# A Minibinder Against Deoxyribose-Phosphate Aldolase

The surface we are looking at belongs to deoxyribose-phosphate aldolase from Dictyoglomus turgidum. The binder covered two helical stretches of the enzyme and an adjoining loop, where charged and polar side chains mix with a few hydrophobic ones.

Here is the target: MNRYELAQKIDHTLLRPNISLLDIERLCNEAKEFGFYSVCINPYYIPYAKELLKDTKVKICTVIDFPLGASTTSMKVYQVRESLKLGAEEFDMVINIGALKDKKRDYLISEIREVVKAAEGKVVKVIIETCYLTDEEKIYATEIIKEGGAHFVKTSTGFGPQGATVQDVRLLKSIAGNDLKVKASGGIRTFEQALEMINAGADRIGTSSGVSIINGLGK

And here is the starting design, a helical minibinder of 67 residues: DDDDDDEEDREEFAEMARRFVRNMKENDGDPEAAREFIEELREEYSGNEDVFEDFEEFAEEKIKRYQ

Backbone model:
């Protein structure tokens, strides 16, 4: 895997609440310089990133109901619609974890379908927050996401006590099959960690350490 | 070649993983019961050593981290 191929698997991420426009500018400049697939940012920053990334191939990914996932379906749909108007091209929505533990299958499928519809053909990734789930719940959530018609299952918000693990990525990818992609996120900081996740089946990496990861290739 | 083989490997891994996860829950994470079940799966899925090796790594990690 060459440097460009690795960079094209990276959603270069900055989601901390205590950042400035200068931090977003740096993130966008790094994405352009290193050829990252996207920047992943909170919705407030989308118009600024759109201006900085115009005339480039770098995509704008944003987050929906992040990081808790416990809002109503209509609130999640509203966030998708507003973020789409602002210029978002991919949407990382947090699943309702409580509804998942309550086994509210039809509620979760319906919510995902409504979010996918609101995204108007753009990529929707569903964050399940693996650190809060049993392995049974990870399997169950992935099946729900497939039924709902989202495009990715994503491991982690990055705000939980643990991020992605290699074995969770393997599990998710095995259930996802060819119908659903996997994004690994949370605590992925080195080239070796990124490579392990990719080898386990991750189709995308969410990380704030994209520069370090790329600079670790060939070392 | 590669895409078809990868999909079949993922499906086989998924089948073993589902059965293993159920076994762990039914036995409340008992390591001895879990490892005994790994050996049962080894006999049943002996035709694809690489997939089973990946599954065994998964299963051993889950034994260590059972909640």
């Amino acid at each position: 895997m060459n440097r460009y191929e690795l960079a094209q698997k990276i959603d270069h991420t900055l989601l901390r609440p205590n950042i400035s426009l200068l931090d977003i500018e740096r993130l966008c400049n790094e994405a352009k310089e290193f050829g990252f697939y996207s920047v992943c940012i909170n919705p407030y920053y989308i118009p600024y990133a759109k201006e900085l990334l115009k005339d480039t191939k770098v995509k704008i990914c944003t987050v929906i109901d992040f990081p808790l996932g416990a809002s109503t379906t209509s609130m999640k749909v509203y966030q998708v619609r507003e973020s789409l108007k602002l210029g978002a091209e991919e949407f990382d929505m947090v699943i309702n974890i409580g509804a998942l533990k309550d086994k509210k299958r039809d509620y979760l499928i319906s919510e995902i379908r409504e979010v996918v519809k609101a995204a108007e053909g753009k990529v929707v990734k569903v964050i399940i927050e693996t650190c809060y789930l049993t392995d049974e719940e990870k399997i169950y959530a992935t099946e729900i996401i497939k039924e709902g018609g989202a495009h990715f299952v994503k491991t982690s918000t990055g705000f939980g006590p643990q991020g992605a693990t290699v074995q969770d990525v393997r599990l998710l990818k095995s259930i996802a099959g060819n119908d659903l992609k996997v994004k690994a996120s949370g605590g992925i900081r080195t080239f070796e960690q990124a490579l392990e996740m990719i080898n386990a089946g991750a189709d995308r990496i969410g990380t704030s350490s994209g520069v370090s990861i790329i600079n670790g290739l060939g070392k | 070649d590669d895409d078809d083989d990868d999909e079949e490997d993922r499906e086989e891994f998924a089948e073993m993983a589902r059965r293993f996860v159920r076994n762990m829950k039914e036995n409340d994470g008992d390591p001895e019961a879990a490892r005994e079940f790994i050996e049962e799966l080894r006999e049943e899925y002996s035709g694809n050593e690489d997939v089973f090796e990946d599954f065994e790594e998964f299963a051993e990690e889950k034994i260590k981290r059972y909640q």

Every structure and outcome here was computed rather than measured, and real binding may differ.

At the start, the binder's first helix ran from Glu7, beside target Asn178, to Lys25, beside target Glu136. Its third helix faced target residues including Asp135, Gln167 and Arg170. Throughout, residues numbered above 100 belong to the target, and all mutations are in the binder. Each trial was built on, and compared with, the best design so far, which I'll call the template.

## The third helix and the far end of the first

The first trial was F58H, in the third helix, and the modelled interaction got far weaker. Phe58 had rested against target Gln167 and Leu171. We don't know what the histidine touched, but a smaller, more polar ring was plausibly a poor partner for leucine. The template kept its phenylalanine.

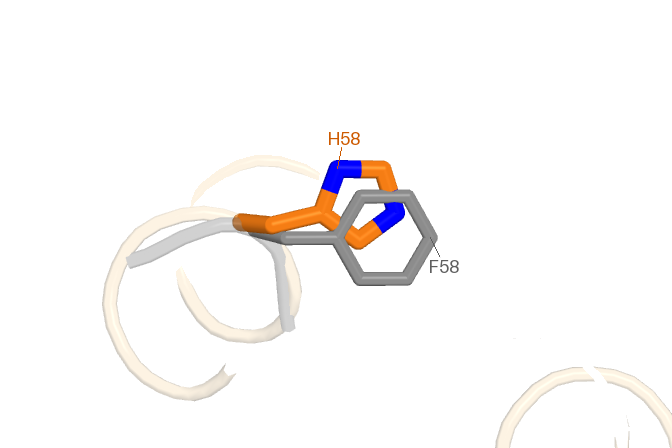
F58H, with the old binder laid onto the new pose, the old side chain gray and the new one orange; target residues, blue in close-ups, are too distant to appear here. Each close-up shows one of several predicted models, with close polar atoms joined by dashes; the description keeps to bonds found in a majority of the models.

Next came N23H, in the first helix, which left predicted affinity about where it was. Neither asparagine nor histidine made a lasting contact with the target, so there was presumably little to gain or lose. Asn23 stayed.

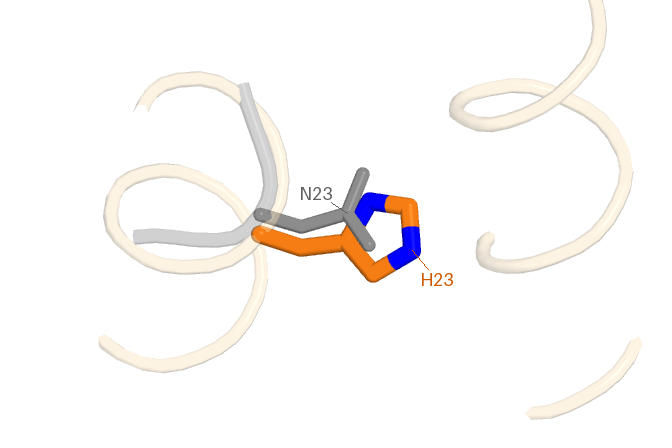
N23H, with no target residue near enough to be drawn.

Trial 3, K62Y, was strongly disfavored by the calculation. From the third helix, Lys62 had formed salt bridges with target Asp135 and Asp168, despite the positive charge of Lys138 nearby. The tyrosine variant could not be placed reliably. A neutral ring cannot make those salt bridges, which was the likely problem, and the lysine was retained.

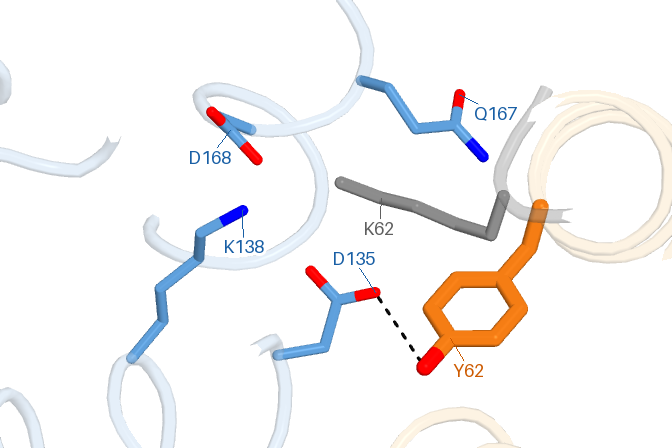
K62Y beside target Asp135, Lys138, Gln167 and Asp168.

Trial 4 combined R10D, K25N and D54E, and predicted affinity decreased. In the first helix, Arg10 had lain against target Lys173, and Lys25 had paired with Glu136; in the third, Asp54 had only grazed Arg170. The new arrangement was uncertain. Shortening residue 10 or removing the charge at 25 could each have cost a contact, but we can't divide the blame. None of the three was kept.

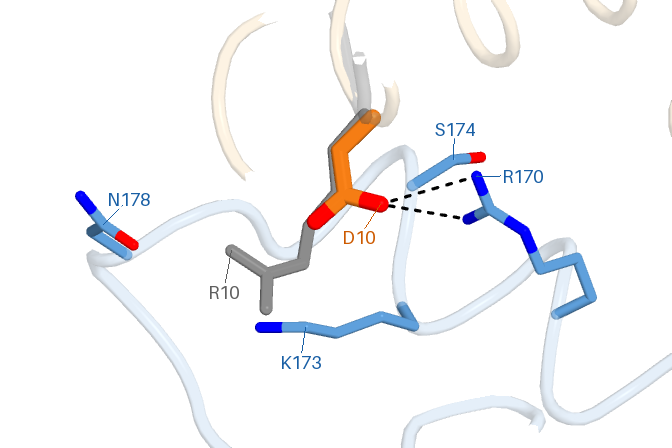
R10D with target Arg170, Lys173, Ser174 and Asn178.

With V21I, in trial 5, the modelled interaction was essentially unchanged. Val21, in the first helix, had touched target Asp135, Glu136 and Ile139; isoleucine, one carbon larger, touched the two acidic residues but not Ile139. Elsewhere, a backbone hydrogen bond appeared between binder Asp54 and target Arg170, and binder Arg65 hydrogen-bonded to target Gln162, while binder Arg18 lost contact with Ile175. The gains and losses may have cancelled, and the template stood.

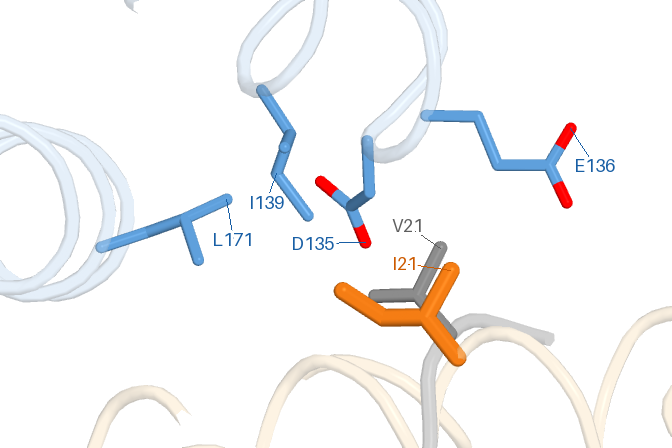
V21I among target Asp135, Glu136, Ile139 and Leu171.

## The binder's tail, the target loop and Arg170

Q67L, at the binder's last residue, was expected to hurt. Gln67 sat in a loop with no persistent contact with the target, and the leucine variant gave no trustworthy arrangement to inspect. The contacts don't explain this result, and the mutation was dropped.

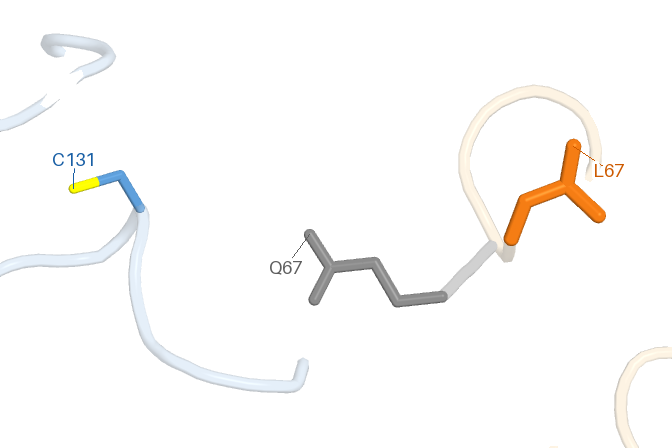
Q67L with target Cys131.

Trial 7 was R10Y, and predicted affinity increased slightly. Arg10 had leaned on target Lys173; tyrosine held that contact and also reached Gly177, in the loop after the target helix. Glycine leaves its backbone exposed, which may have suited a flat ring, and removing a positive charge beside a lysine may also have helped. R10Y became part of the template.

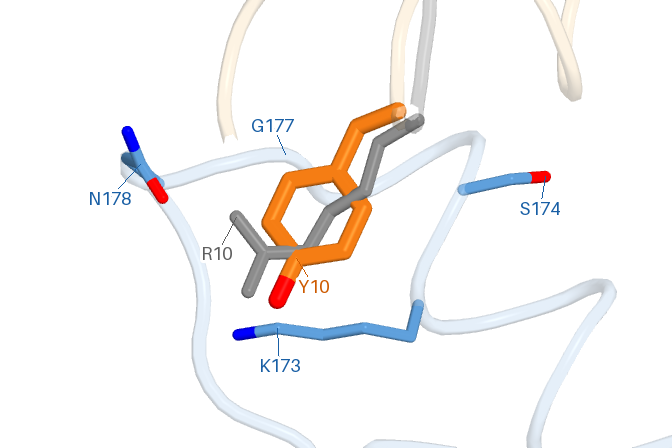
R10Y beside target Lys173, Ser174, Gly177 and Asn178.

Then D54W made the modelled interaction much weaker. In this template, Asp54 formed a salt bridge with target Arg170. Tryptophan took away the negative charge and added a great deal of bulk. Either could have mattered, although the variant's position was too doubtful to tell. The aspartate remained.

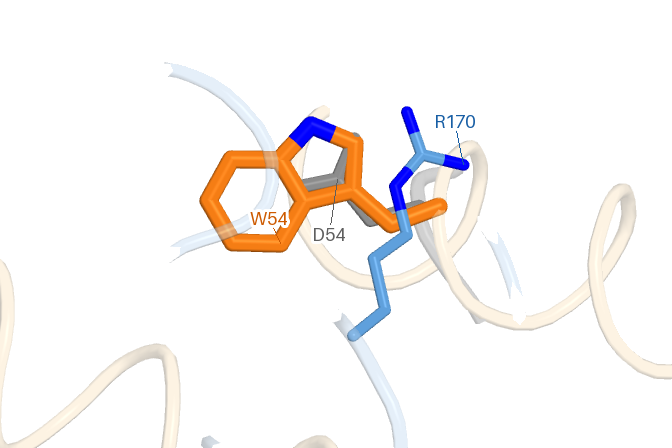
D54W with target Arg170.

Trial 9 brought together Y10N, D54Y and F58N, and the calculation heavily disfavored the set. It replaced the ring lying against target Lys173 and Gly177, the acid paired with Arg170, and the ring covering Gln167 and Leu171. Phe58 had also made a backbone hydrogen bond with Gln167. No dependable complex emerged, perhaps because several supports were disturbed at once, and the template was left alone.

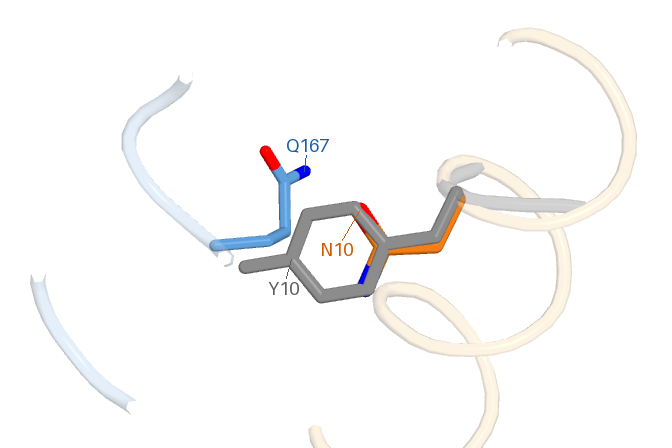
Y10N, with the old binder laid onto the new pose and target Gln167 drawn.

For E7T, near the start of the first helix, predicted affinity went down. Glu7 had lain alongside target Asn178, and threonine made a hydrogen bond to that residue instead. Why wasn't that enough? An exposed hydrogen bond competes with water, so it may not have repaid the loss of the longer, charged side chain. Glu7 was kept.

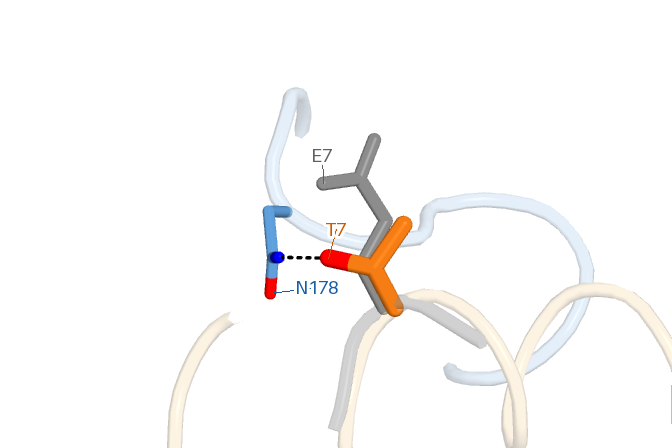
E7T next to target Asn178.

## Around Asp135, Asp168 and Arg170

Trial 11 carried Y10N, F13Y and K62R, and the calculation showed no real preference. Asn10 hydrogen-bonded to target Arg170 and touched Lys173 and Ser174, but gave up Gly177. Tyr13 sat against Arg170 and Ser174 just as Phe13 had, and Arg62 preserved the salt bridges to Asp135 and Asp168.

The surroundings shifted too. Binder Ala14 reached target Ile175, and Phe58 traded its packing against Gln167 for Asp135, while Val21 lost Ile139 and Glu57 lost its salt bridge to Arg170. It looked like an even exchange, and nothing was carried forward.

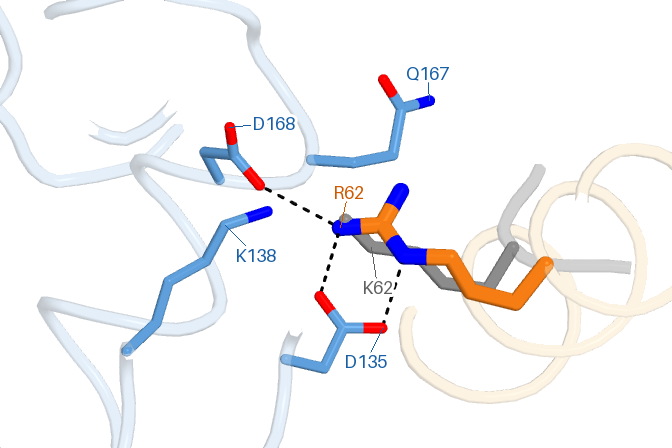
K62R with target Asp135, Lys138, Gln167 and Asp168.

Trial 12 carried D6R, P31A and K62R, and the modelled interaction got stronger. Arg6, in the first helix, just brushed target Asn178, where Asp6 had made no stable contact. Position 31, in the second helix, had no regular target partner before or after. Arg62 made the same salt bridges as lysine, still close to target Lys138, and binder Asp54 now also nestled against Arg170.

Alanine generally suits a helix better than proline, arginine can offer acids more hydrogen bonds than lysine, and D6R reduced the charge of a very acidic stretch. Any of these might have contributed, but none was tested alone. All three entered the template.

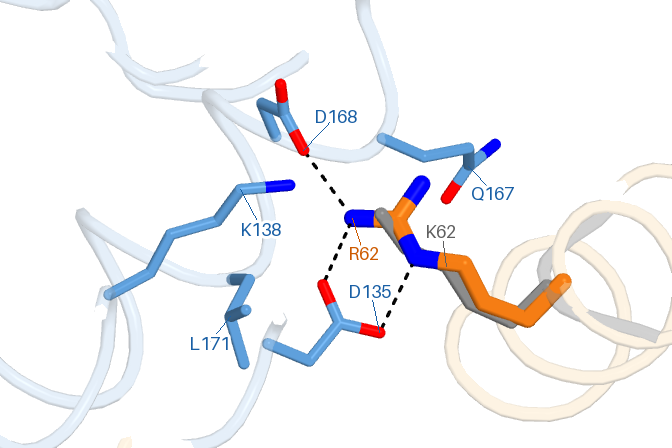
K62R with target Asp135, Lys138, Gln167, Asp168 and Leu171.

With F13K, D54E and R62Y, predicted affinity fell sharply. Phe13 had covered target Arg170 and Ser174, Asp54 had paired with Arg170, and Arg62 had bridged Asp135 and Asp168. Where this variant sat was unclear. The result echoed the earlier tyrosine at 62, but a lysine at 13 could also have repelled Arg170. The set was discarded.

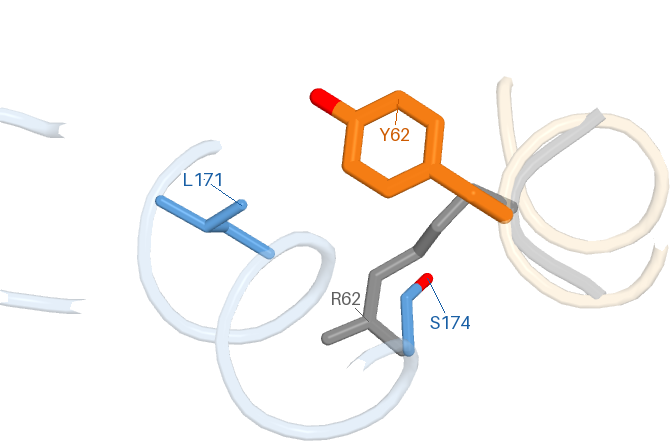
R62Y, with the old binder laid onto the new pose and target Leu171 and Ser174 drawn.

Trial 14 was D54E alone, and it was expected neither to help nor to hurt. Aspartate had made close contact and a salt bridge with target Arg170, whereas the longer glutamate only skimmed it. So that salt bridge seemed dispensable here, which suggests that tryptophan's trouble lay in its bulk or in the loss of negative charge nearby. Asp54 stayed.

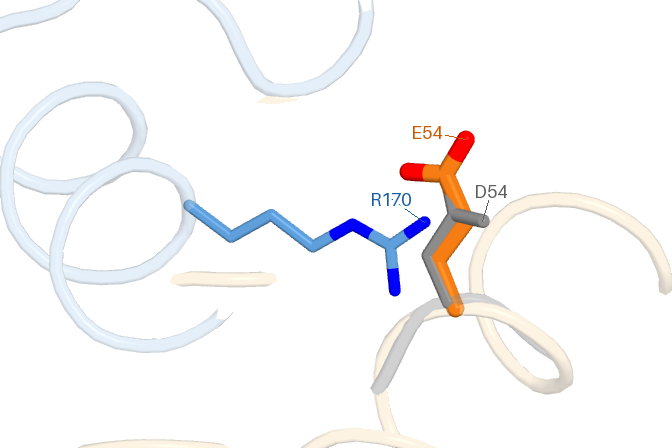
D54E beside target Arg170.

## Along the first helix

Next was Y10Q, and the modelled interaction became far weaker. By now Tyr10 lay across target Lys173, Ser174 and Gly177, and glutamine retained only Gly177. Binder Glu7 lost a hydrogen bond to the backbone of Asn178, Asp54 lost its packing against Arg170, and Lys25 came near the like-charged target Lys103. Binder Arg18 did gain Ile175, apparently too little to compensate. The ring, which was kept, may have helped to seat the whole helix.

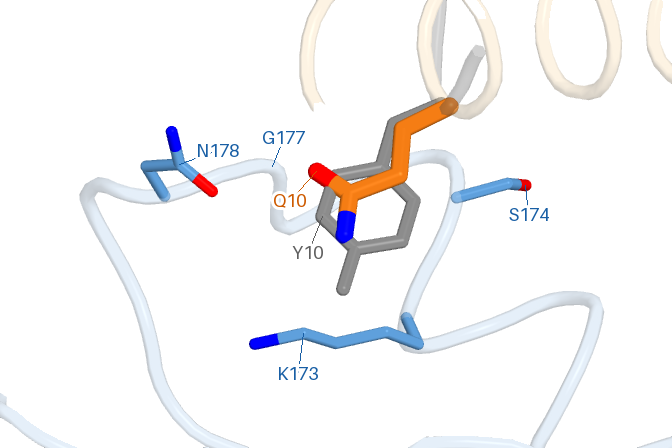
Y10Q with target Lys173, Ser174, Gly177 and Asn178.

Y10R, which restored the starting residue, was disfavored by the calculation. Arginine touched target Lys173 but neither Ser174 nor Gly177. Binder Glu7 again lost its hydrogen bond to Asn178, and Glu57 lost its salt bridge to Arg170, while Arg18 moved from Ile139 to Ile175 and Lys25 settled against Glu136. This agreed with trial 7, suggesting that tyrosine fitted the spot better, and the template was unchanged.

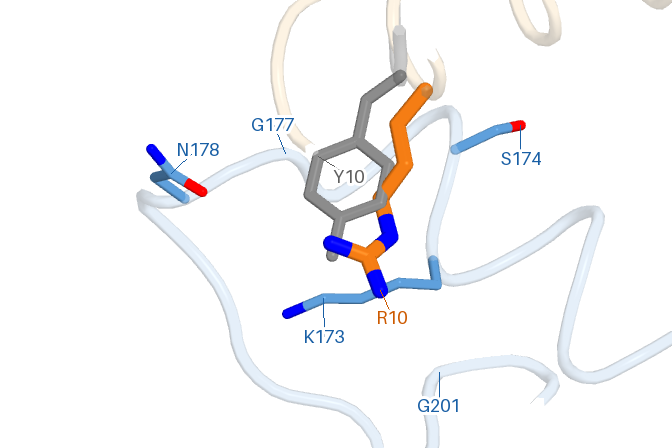
Y10R with target Lys173, Ser174, Gly177, Asn178 and Gly201.

Trial 17 combined R6K, Y10Q and K25Y, and was expected to hurt badly. Arg6 had been in only light contact with target Asn178, while Tyr10 had covered the end of the target helix and Lys25 had formed a salt bridge with Glu136. The new contacts could not be established. Y10Q alone had already been very costly, so we learned little about its companions, and none was adopted.

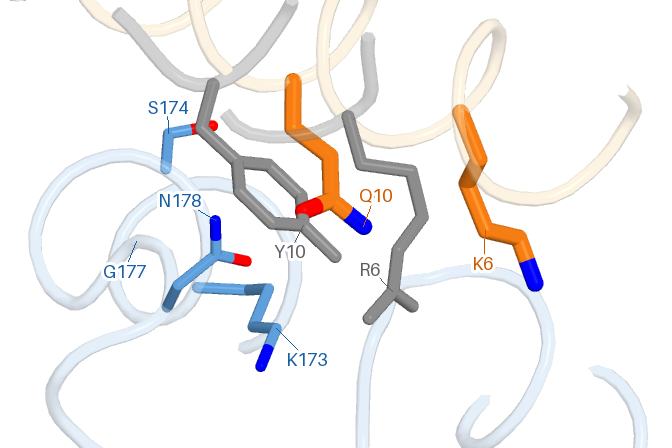
Y10Q and R6K with target Lys173, Ser174, Gly177 and Asn178.

Trial 18 was V21I, and predicted affinity increased. Valine and isoleucine both lay against target Asp135 and Glu136, so the contacts offer no clear explanation; perhaps the extra carbon made a snugger fit. Recall that the same mutation had made no appreciable difference in trial 5, so its value may have depended on the mutations acquired since. This time it was kept.

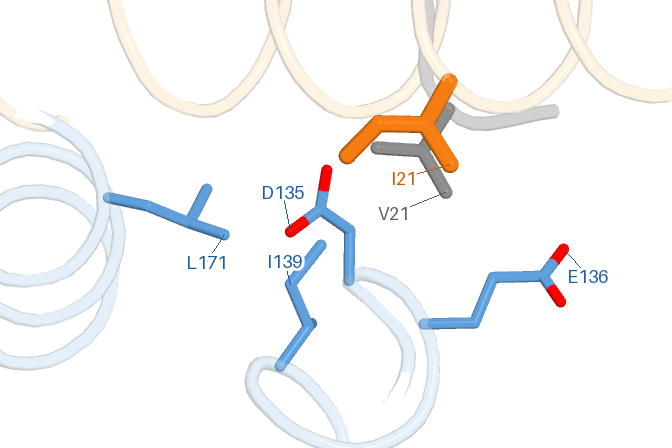
V21I beside target Asp135, Glu136, Ile139 and Leu171.

## The whole interface

That last template was the best design overall. It carried D6R, R10Y, V21I, P31A and K62R, the calculation favored it far above the start, and its interface was predicted with confidence.

Here is its sequence: DDDDDREEDYEEFAEMARRFIRNMKENDGDAEAAREFIEELREEYSGNEDVFEDFEEFAEERIKRYQ

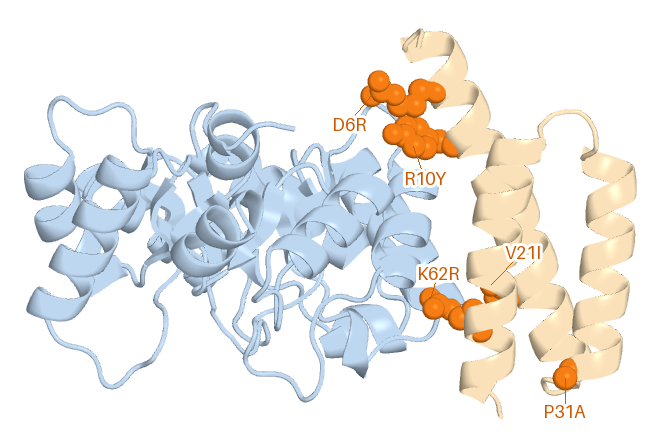
The final complex, with the target pale blue, the binder pale orange and the side chains that differ from the start as orange spheres.

So what does this target want? On the binder's first helix, the predictions favored tyrosine at 10, spread over target Lys173, Ser174 and Gly177, although asparagine was tolerated in one combination. They preferred glutamate to threonine at 7, beside Asn178, and in the final context isoleucine to valine at 21. The best design also kept Phe13 against Arg170 and Ser174, and salt bridges from Arg18 to Glu143 and Lys25 to Glu136, though none of those positions was tested alone.

On the third helix, the predictions favored a hydrophobic ring, phenylalanine, at 58 against target Gln167 and Leu171, and a long positive side chain at 62 between Asp135 and Asp168. Near Arg170, they accepted either acid at 54, and Glu57 supplied the final salt bridge. The substitutions they argued against most strongly were glutamine at 10, tryptophan at 54, histidine at 58 and tyrosine at 62.